User: The target is 6-carboxy-5,6,7,8-tetrahydropterin synthase from Clostridium: MNTYYKFKFYINGRHSVTFGTNKSNIHPHTWEVVLIMKTKLDEEVNFTIFEKKLEEYFSNYEGKYLNELDEFIDINPTMENMGKILCEDIKALVDDEVLILKKIEISENPMRTYIIETI

The starting nanobody is: QVQLQESGGGLVQAGGSLRLSCAASGSTSSFYLMGWYRQAPGKEREFVATIHLYGRTNYADSVKGRFTISRDNAKNTVYLQMNSLKPEDTAVYYCAVSNVNARPGEGGYDYWGQGTQVTVSS

In silico complex, binder last:
Amino acid sequence: MNTYYKFKFYINGRHSVTFGTNKSNIHPHTWEVVLIMKTKLDEEVNFTIFEKKLEEYFSNYEGKYLNELDEFIDINPTMENMGKILCEDIKALVDDEVLILKKIEISENPMRTYIIETI
Amino acid sequence: QVQLQESGGGLVQAGGSLRLSCAASGSTSSFYLMGWYRQAPGKEREFVATIHLYGRTNYADSVKGRFTISRDNAKNTVYLQMNSLKPEDTAVYYCAVSNVNARPGEGGYDYWGQGTQVTVSS
């Protein structure tokens, strides 16, 4: 039996994205970010502390114009690229914890979700 | 009361190496973003490298493959290993730190160091 924990977060922000030579207007989104995690061992997790750590991490994106952030100077701030960056950062954030990130899901509207599964 | 102390600058021959360090004092927590910037005489300060709290890095194209940024969160210290140095790398190097995610450049950082001179002779 495999068991997992799901954590759900929301990021309110703005971005402009480029497709070919066309750059969109700056527009707002509420991105939903879902994290699927499992424990490394059958150990107790202090979820209050861990959830606060994740909230503090996500606060670095909240209310931001993504194109102005360090990671998006040379990278198109698409939902997909945002998801890849979040995946890298959160894998490192939990590396010394009892949790392992298994999957991240990010969406900017209810109809379409980008999914990254870790190995 | 946060203070940044750079070290490791100096004079070096082209092709040589230097390792810069910047230690932050007066803070009890790790900074979200730490970075290195440089300013040559008569030029605007330019981005060199950044490192985020959890290790993600970003580099200026002019230094990719030659410079490596790293950090030690226990010491509140950021490093810049500079290899294959060129005369064009001659500048005053500044470290900068921020408690929040920030755009590269002066306006996005909470604290700046005083700078350390790096001189690369041909």

Where do they meet?

Advisor: The site combines helical target residues, including Tyr57, Asn60, Glu68, Asp89 and Leu93, with loop residues such as Asp70, Glu71 and Ile73. The nanobody reaches it through Tyr32 in CDR1, positions 50 to 58 in CDR2 and 101 to 104 in CDR3, numbered sequentially along the chain. All structures and outcomes here are computed, with nothing measured. Each candidate is compared with the parent, the best design so far.

User: Is binding preserved, improved or reduced following His52→Arg, Arg56→Asn and Asn101→Ile?

Advisor: Greatly reduced, the prediction says. In the parent, His52 hydrogen-bonds to target Asp70, Arg56 forms salt bridges with target Glu71 and Asp89, and Asn101 hydrogen-bonds to that same Glu71. The candidate cannot be placed reliably, so its contacts are unknown.

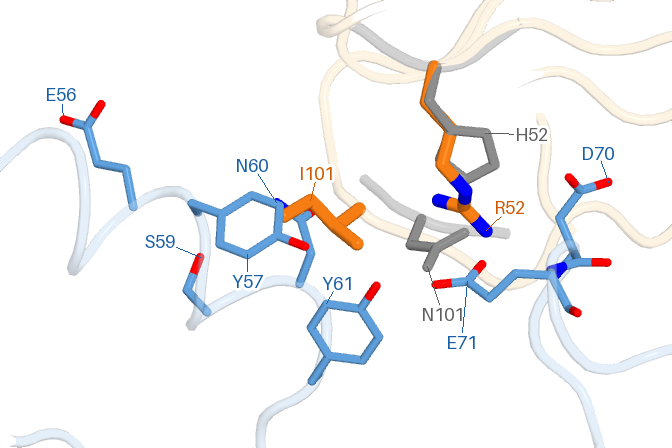
Asn101→Ile and His52→Arg, overlaid on the parent's pose near target Asn60, Asp70 and Glu71, with old side chains gray, new ones orange and target residues blue. Throughout, dashed lines are the polar contacts of just the one model drawn; the discussion ignores those that don't recur across predictions.

User: Do Val100→Lys, Ala102→Pro and Pro104→Ala improve or worsen binding?

Advisor: They are predicted to improve it, making this the parent. In CDR3, Ala104 keeps proline's contact with target Ile73 and adds a backbone hydrogen bond to target Glu68, plausibly because alanine has the backbone NH that proline lacks. Pro102 retains the backbone bond to target Asp70, and Lys100, like valine, only grazes target Asn60. Binder Asn101 gains bonds to target Asn60 and Lys64, although binder Thr50 and His52 lose theirs to Asp70.

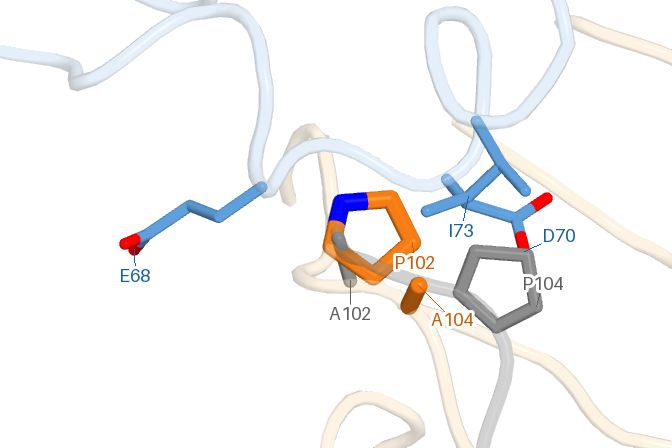
Pro104→Ala and Ala102→Pro beside target Glu68, Asp70 and Ile73.

User: Do Asn58→Arg and Arg103→Thr leave binding unchanged?

Advisor: No, predicted binding goes up, and both carry forward. Asn58 has no stable contact in the parent, whereas arginine forms salt bridges with target Asp70 and Asp74, bonds to the Asp70 backbone and lies against target Ile73. Thr103 still touches target Glu68 but forfeits the salt bridge. A long, positive side chain reaching this acidic loop is the likelier benefit, though neither mutation is tested alone.

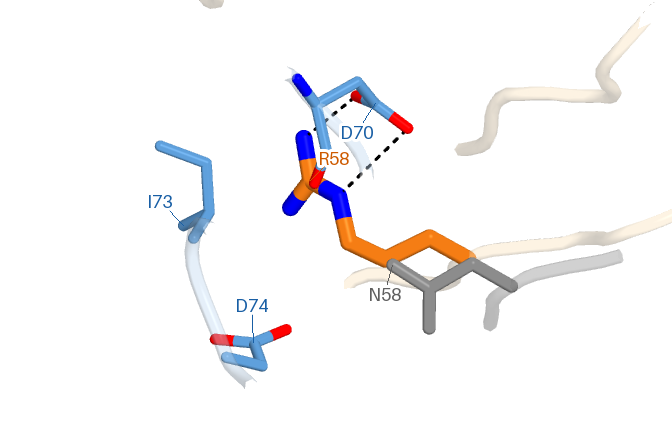
Asn58→Arg with target Asp70, Ile73 and Asp74.

User: What happens to binding with Tyr54→Val and Asn101→Asp?

Advisor: It drops sharply in the model. The smaller Val54 keeps target Leu93 and touches Asp89, but loses Tyr57 and Ala92. Asp101 gives up asparagine's hydrogen bonds to target Asn60, Lys64 and Glu71. Despite a new bond to the target's Asp70 backbone, it puts negative charge beside Glu71, which probably repels it.

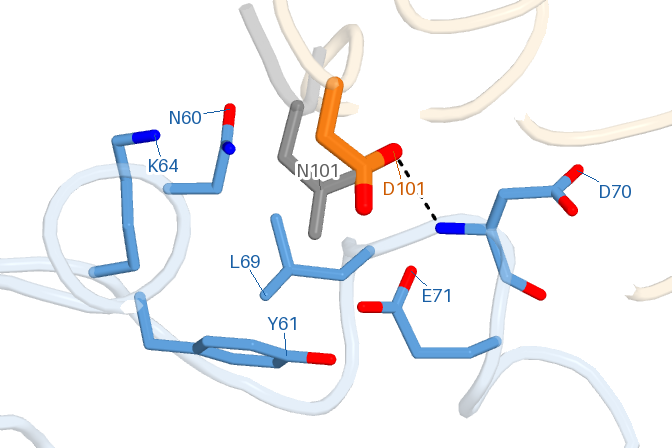
Asn101→Asp among target Asn60, Lys64, Asp70 and Glu71.

User: Do Tyr54→Arg and Asn99→Tyr improve or worsen binding?

Advisor: They worsen it, as computed. Arg54 touches target Asp89 and Ala92 without forming a salt bridge, and abandons target Tyr57 and Leu93. That largely hydrophobic patch seems better suited to a ring. Position 99 only brushes target Asn60 either way.

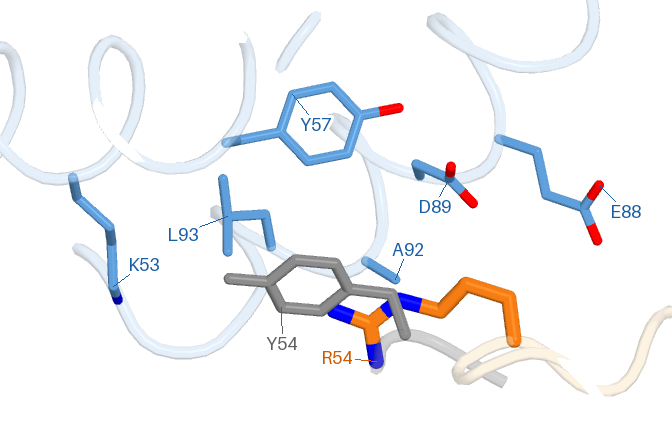
Tyr54→Arg near target Tyr57, Asp89, Ala92 and Leu93.

User: Does binding stay the same with Asn99→Lys and Thr103→Arg?

Advisor: No, it is predicted to rise, and this becomes the parent. The contacts do not explain why: Lys99 still just skims target Asn60, and the restored Arg103 rests against target Glu68 as threonine does. Extra positive charge near an acidic surface may help.

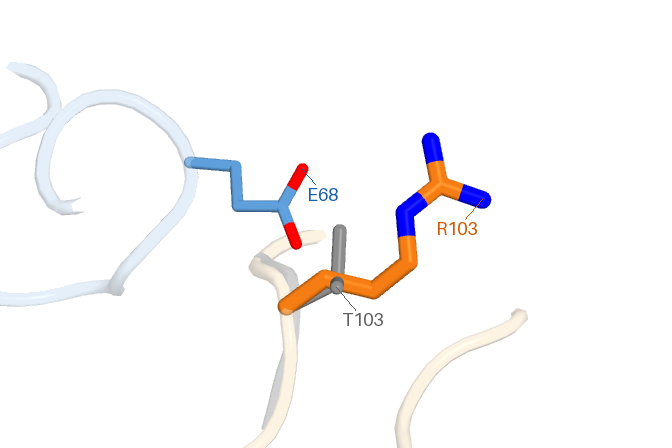
Thr103→Arg beside target Glu68.

User: Is binding preserved, improved or reduced after Lys99→Ser, Lys100→Ser and Asn101→Val?

Advisor: Much reduced, by prediction. Position 99 stays peripheral, while Ser100 loses the hydrogen bond that lysine now makes to target Ser59. Val101 keeps a backbone bond to target Asn60, but its nonpolar side chain cannot replace asparagine's bond to target Glu71, and the link to target Lys64 also goes.

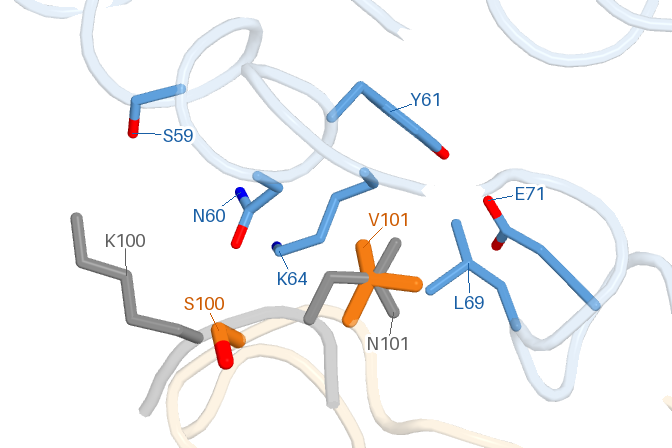
Asn101→Val and Lys100→Ser near target Ser59, Asn60, Lys64 and Glu71.

User: Can you tell me whether Arg56→Gly, Arg58→Gly and Lys100→Ile help or hurt?

Advisor: They hurt predicted binding badly, and no dependable complex emerges. Glycine removes the side chains that pair with target Glu71 and Asp89 from position 56, and with Asp70 and Asp74 from position 58. Isoleucine also lacks the group that bonds to target Ser59.

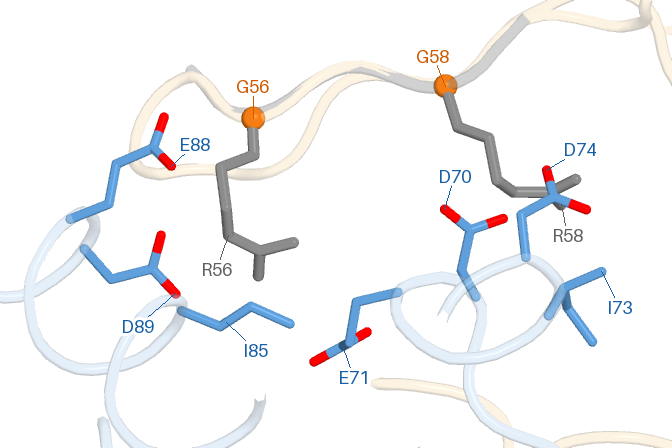
Arg56→Gly and Arg58→Gly, overlaid on the parent's pose near target Asp70, Glu71, Asp74 and Asp89.

User: Do Thr50→Ser and Asn101→Tyr leave binding as it is?

Advisor: No, modelled binding falls steeply. Ser50 keeps the hydrogen bond to target Asp70 but loses threonine's snug contact. Tyr101 merely leans on target Lys64, with none of asparagine's hydrogen bonds, suggesting the ring is too large for that niche.

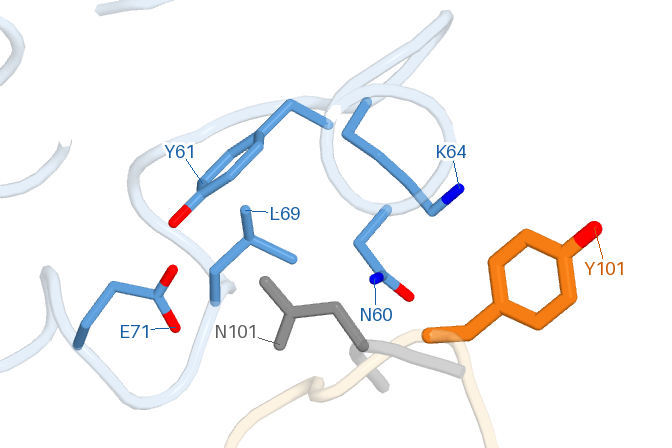
Asn101→Tyr with target Asn60, Lys64, Leu69 and Glu71.

User: How does binding fare following Thr50→Ser, His52→Tyr and Arg56→Tyr?

Advisor: It is predicted to be far weaker, with no trustworthy placement. In the parent, Thr50 and His52 both bond to target Asp70. A tyrosine at 52 may crowd that spot, and one at 56 cannot supply arginine's salt bridges.

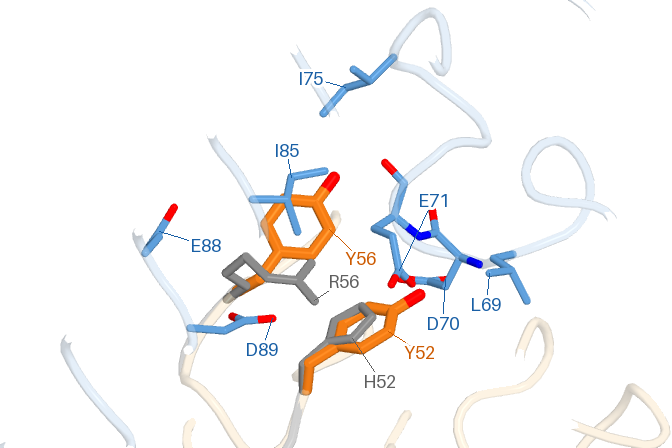
Arg56→Tyr and His52→Tyr, overlaid on the parent's pose near target Asp70, Glu71 and Asp89.

User: Do Asn101→Val and Ala104→Arg strengthen or weaken binding?

Advisor: They weaken it greatly in the prediction. Arg104 keeps alanine's contacts and adds bonds to the backbone of target Asn67 and Phe72. However, Val101 again loses the bonds to target Lys64 and Glu71, and binder Leu33 and Thr50 let go of target Asp70. Valine is the recurring suspect, so Arg104 is hard to judge.

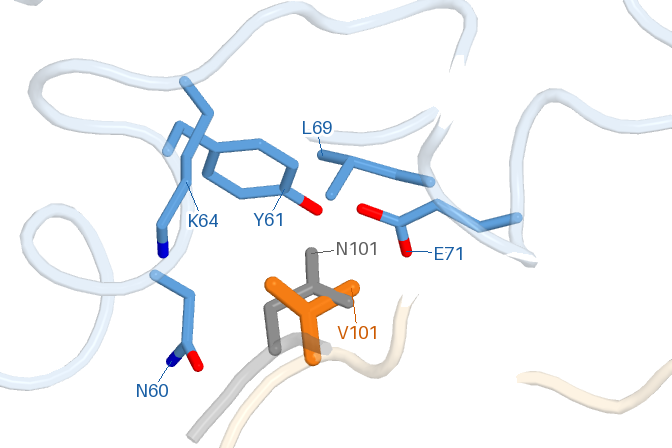
Asn101→Val among target Asn60, Lys64, Leu69 and Glu71.

User: Do Lys99→Ser and Lys100→Thr leave binding unchanged?

Advisor: Yes, about unchanged as computed, and the parent stays. Thr100 loses the bond to target Ser59, and both new residues only graze target Asn60. These lysines look dispensable, which points toward Val101 as the problem in the similar candidate with serines at 99 and 100.

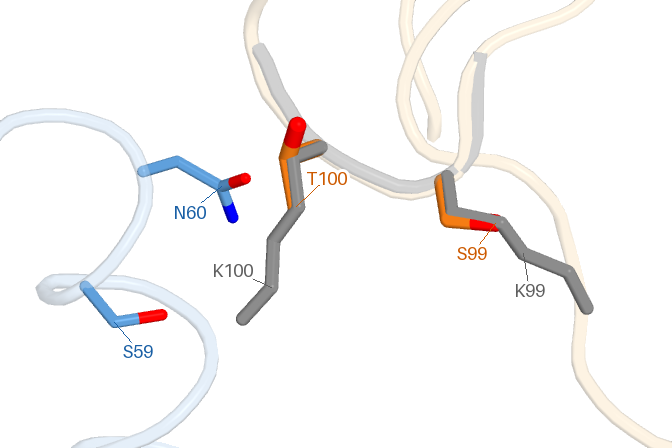
Lys100→Thr and Lys99→Ser beside target Ser59 and Asn60.

User: Is binding kept, raised or lowered by Leu33→Lys, Lys99→Met and Arg103→His?

Advisor: Lowered a great deal, the model says. In CDR1, Lys33 trades leucine's contact with target Asp70 for salt bridges to Asp70 and Glu71, but binder Thr50 and His52 lose their bonds to Asp70. The lysine may displace them, so an added salt bridge need not be a gain. Met99 makes no lasting contact, and His103 still touches target Glu68.

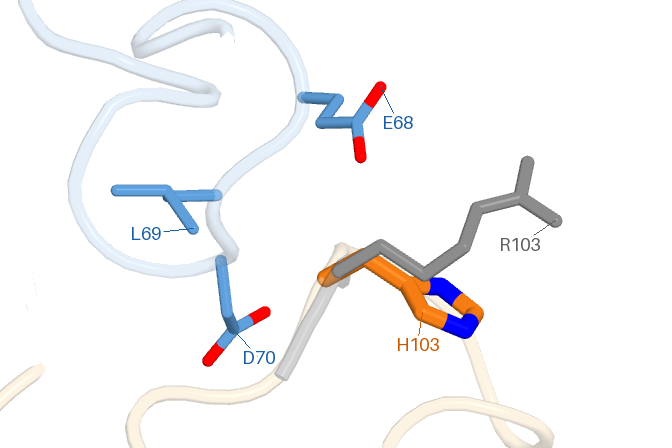
Arg103→His near target Glu68, Leu69 and Asp70.

User: Do Leu33→Phe and Ala104→Ser improve or worsen binding?

Advisor: They are expected to worsen it. Ser104 preserves alanine's contacts with target Glu68 and Ile73. Phe33 sits against target Glu71 instead of Asp70, and binder His52 loses its hold on Asp70, so the bulkier ring may disturb that cluster.

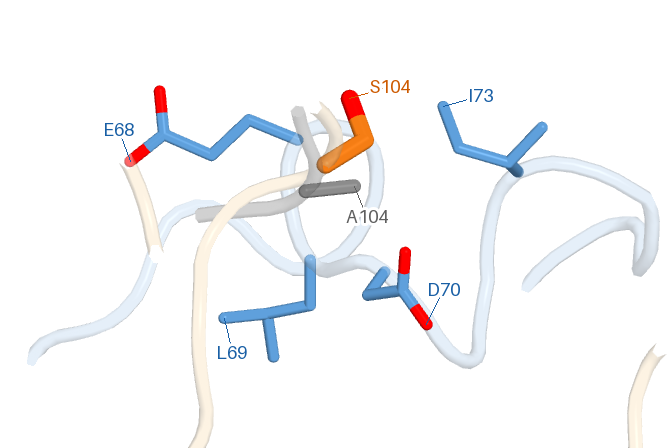
Ala104→Ser with target Glu68 and Ile73.

User: Is binding unaffected by Tyr32→Thr and Arg56→Ser?

Advisor: No, predicted binding goes far down, and the nanobody's position becomes uncertain. The parent's Tyr32 contacts target Asn60 and hydrogen-bonds to Tyr61, while Arg56 lies along target Ile85 and Glu88 as well as making its salt bridges. Both replacements are probably too short for those roles.

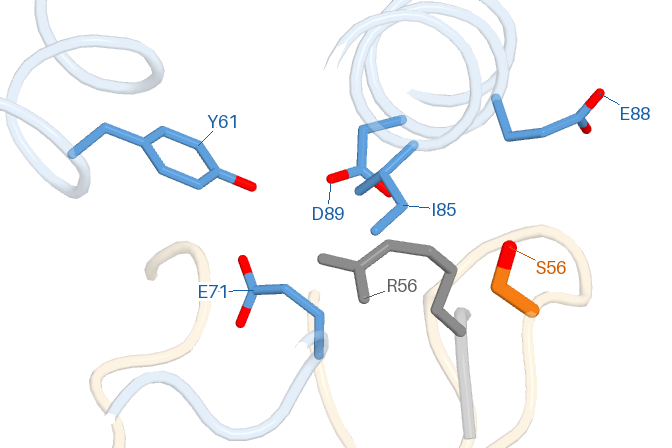
Arg56→Ser near target Glu71, Ile85, Glu88 and Asp89.

User: What becomes of binding following Tyr32→Gln, Leu33→Tyr and Arg58→Tyr?

Advisor: It is greatly reduced in the model. Gln32 loses the bond to target Tyr61, and Tyr33 shifts from target Asp70 to bond with Glu71. Tyr58 touches target Glu71 and Ile75 but, being uncharged, cannot replace the salt bridges to Asp70 and Asp74. Binder His52 also loses its contacts with Asp70 and Glu71.

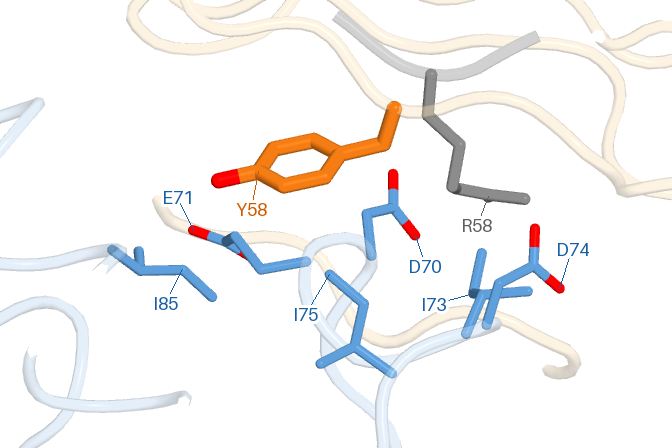
Arg58→Tyr among target Asp70, Glu71, Asp74 and Ile75.

User: Can you tell me whether Thr50→Tyr and Tyr54→Ile improve or worsen binding?

Advisor: They are predicted to worsen it severely. Ile54 touches the same target residues as tyrosine: Tyr57, Asp89, Ala92 and Leu93. Tyr50 presses against target Asp70 and Glu71 without threonine's hydrogen bond, and binder Leu33 and His52 lose Asp70. Crowding at 50 looks the likelier cause.

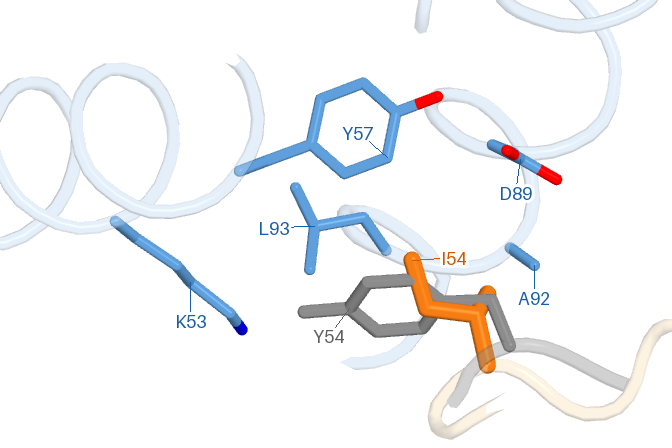
Tyr54→Ile with target Tyr57, Asp89, Ala92 and Leu93.

User: Do Arg58→Asn and Asn101→Val leave binding unchanged?

Advisor: No, computed binding drops heavily, and the complex cannot be modelled with confidence. Asn58 lacks the charge to pair with target Asp70 and Asp74, and Val101 lacks the amide that bonds to target Glu71. Both CDR2 and CDR3 presumably lose an anchor.

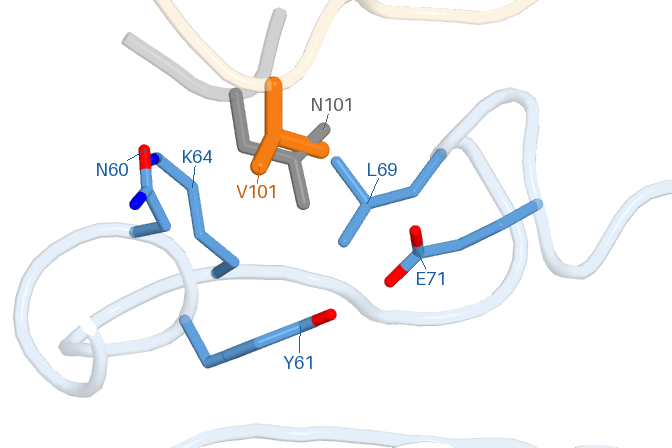
Asn101→Val near target Asn60, Lys64, Leu69 and Glu71.

User: Which design is best overall?

Advisor: The one carrying Asn58→Arg, Asn99→Lys, Val100→Lys, Ala102→Pro and Pro104→Ala. It is predicted to bind far better than the start, with a confidently modelled interface.

Its sequence is: QVQLQESGGGLVQAGGSLRLSCAASGSTSSFYLMGWYRQAPGKEREFVATIHLYGRTRYADSVKGRFTISRDNAKNTVYLQMNSLKPEDTAVYYCAVSKKNPRAGEGGYDYWGQGTQVTVSS

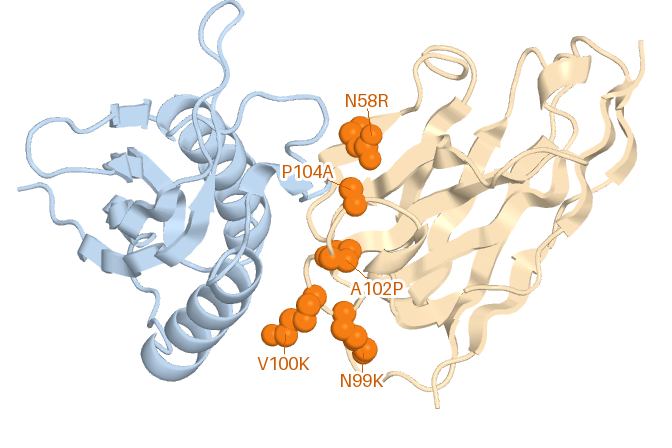
The final complex, with the target pale blue, the binder pale orange and side chains that differ from the start as orange spheres.

User: What does this target want from a binder?

Advisor: The predictions favor well-placed positive charge and compact hydrogen-bonding groups, though mutations always come in combination, so individual roles are inferred. Binder Arg56 pairs with target Glu71 and Asp89, and Arg58 with target Asp70 and Asp74. Binder Leu33, Thr50 and His52 fit closely around Asp70, while Tyr32 reaches target Tyr61 and Tyr54 covers the hydrophobic patch at target Tyr57, Ala92 and Leu93.

In CDR3, they favor a small, neutral amide at 101 to link target Asn60, Lys64 and Glu71, and a backbone NH at 104 for target Glu68. Arginine at 103 may help, while 99 and 100 appear tolerant. They disfavor removing either CDR2 arginine, putting an acidic, hydrophobic or bulky residue at 101, shrinking the tyrosines, or crowding target Asp70 with larger side chains, even positive ones.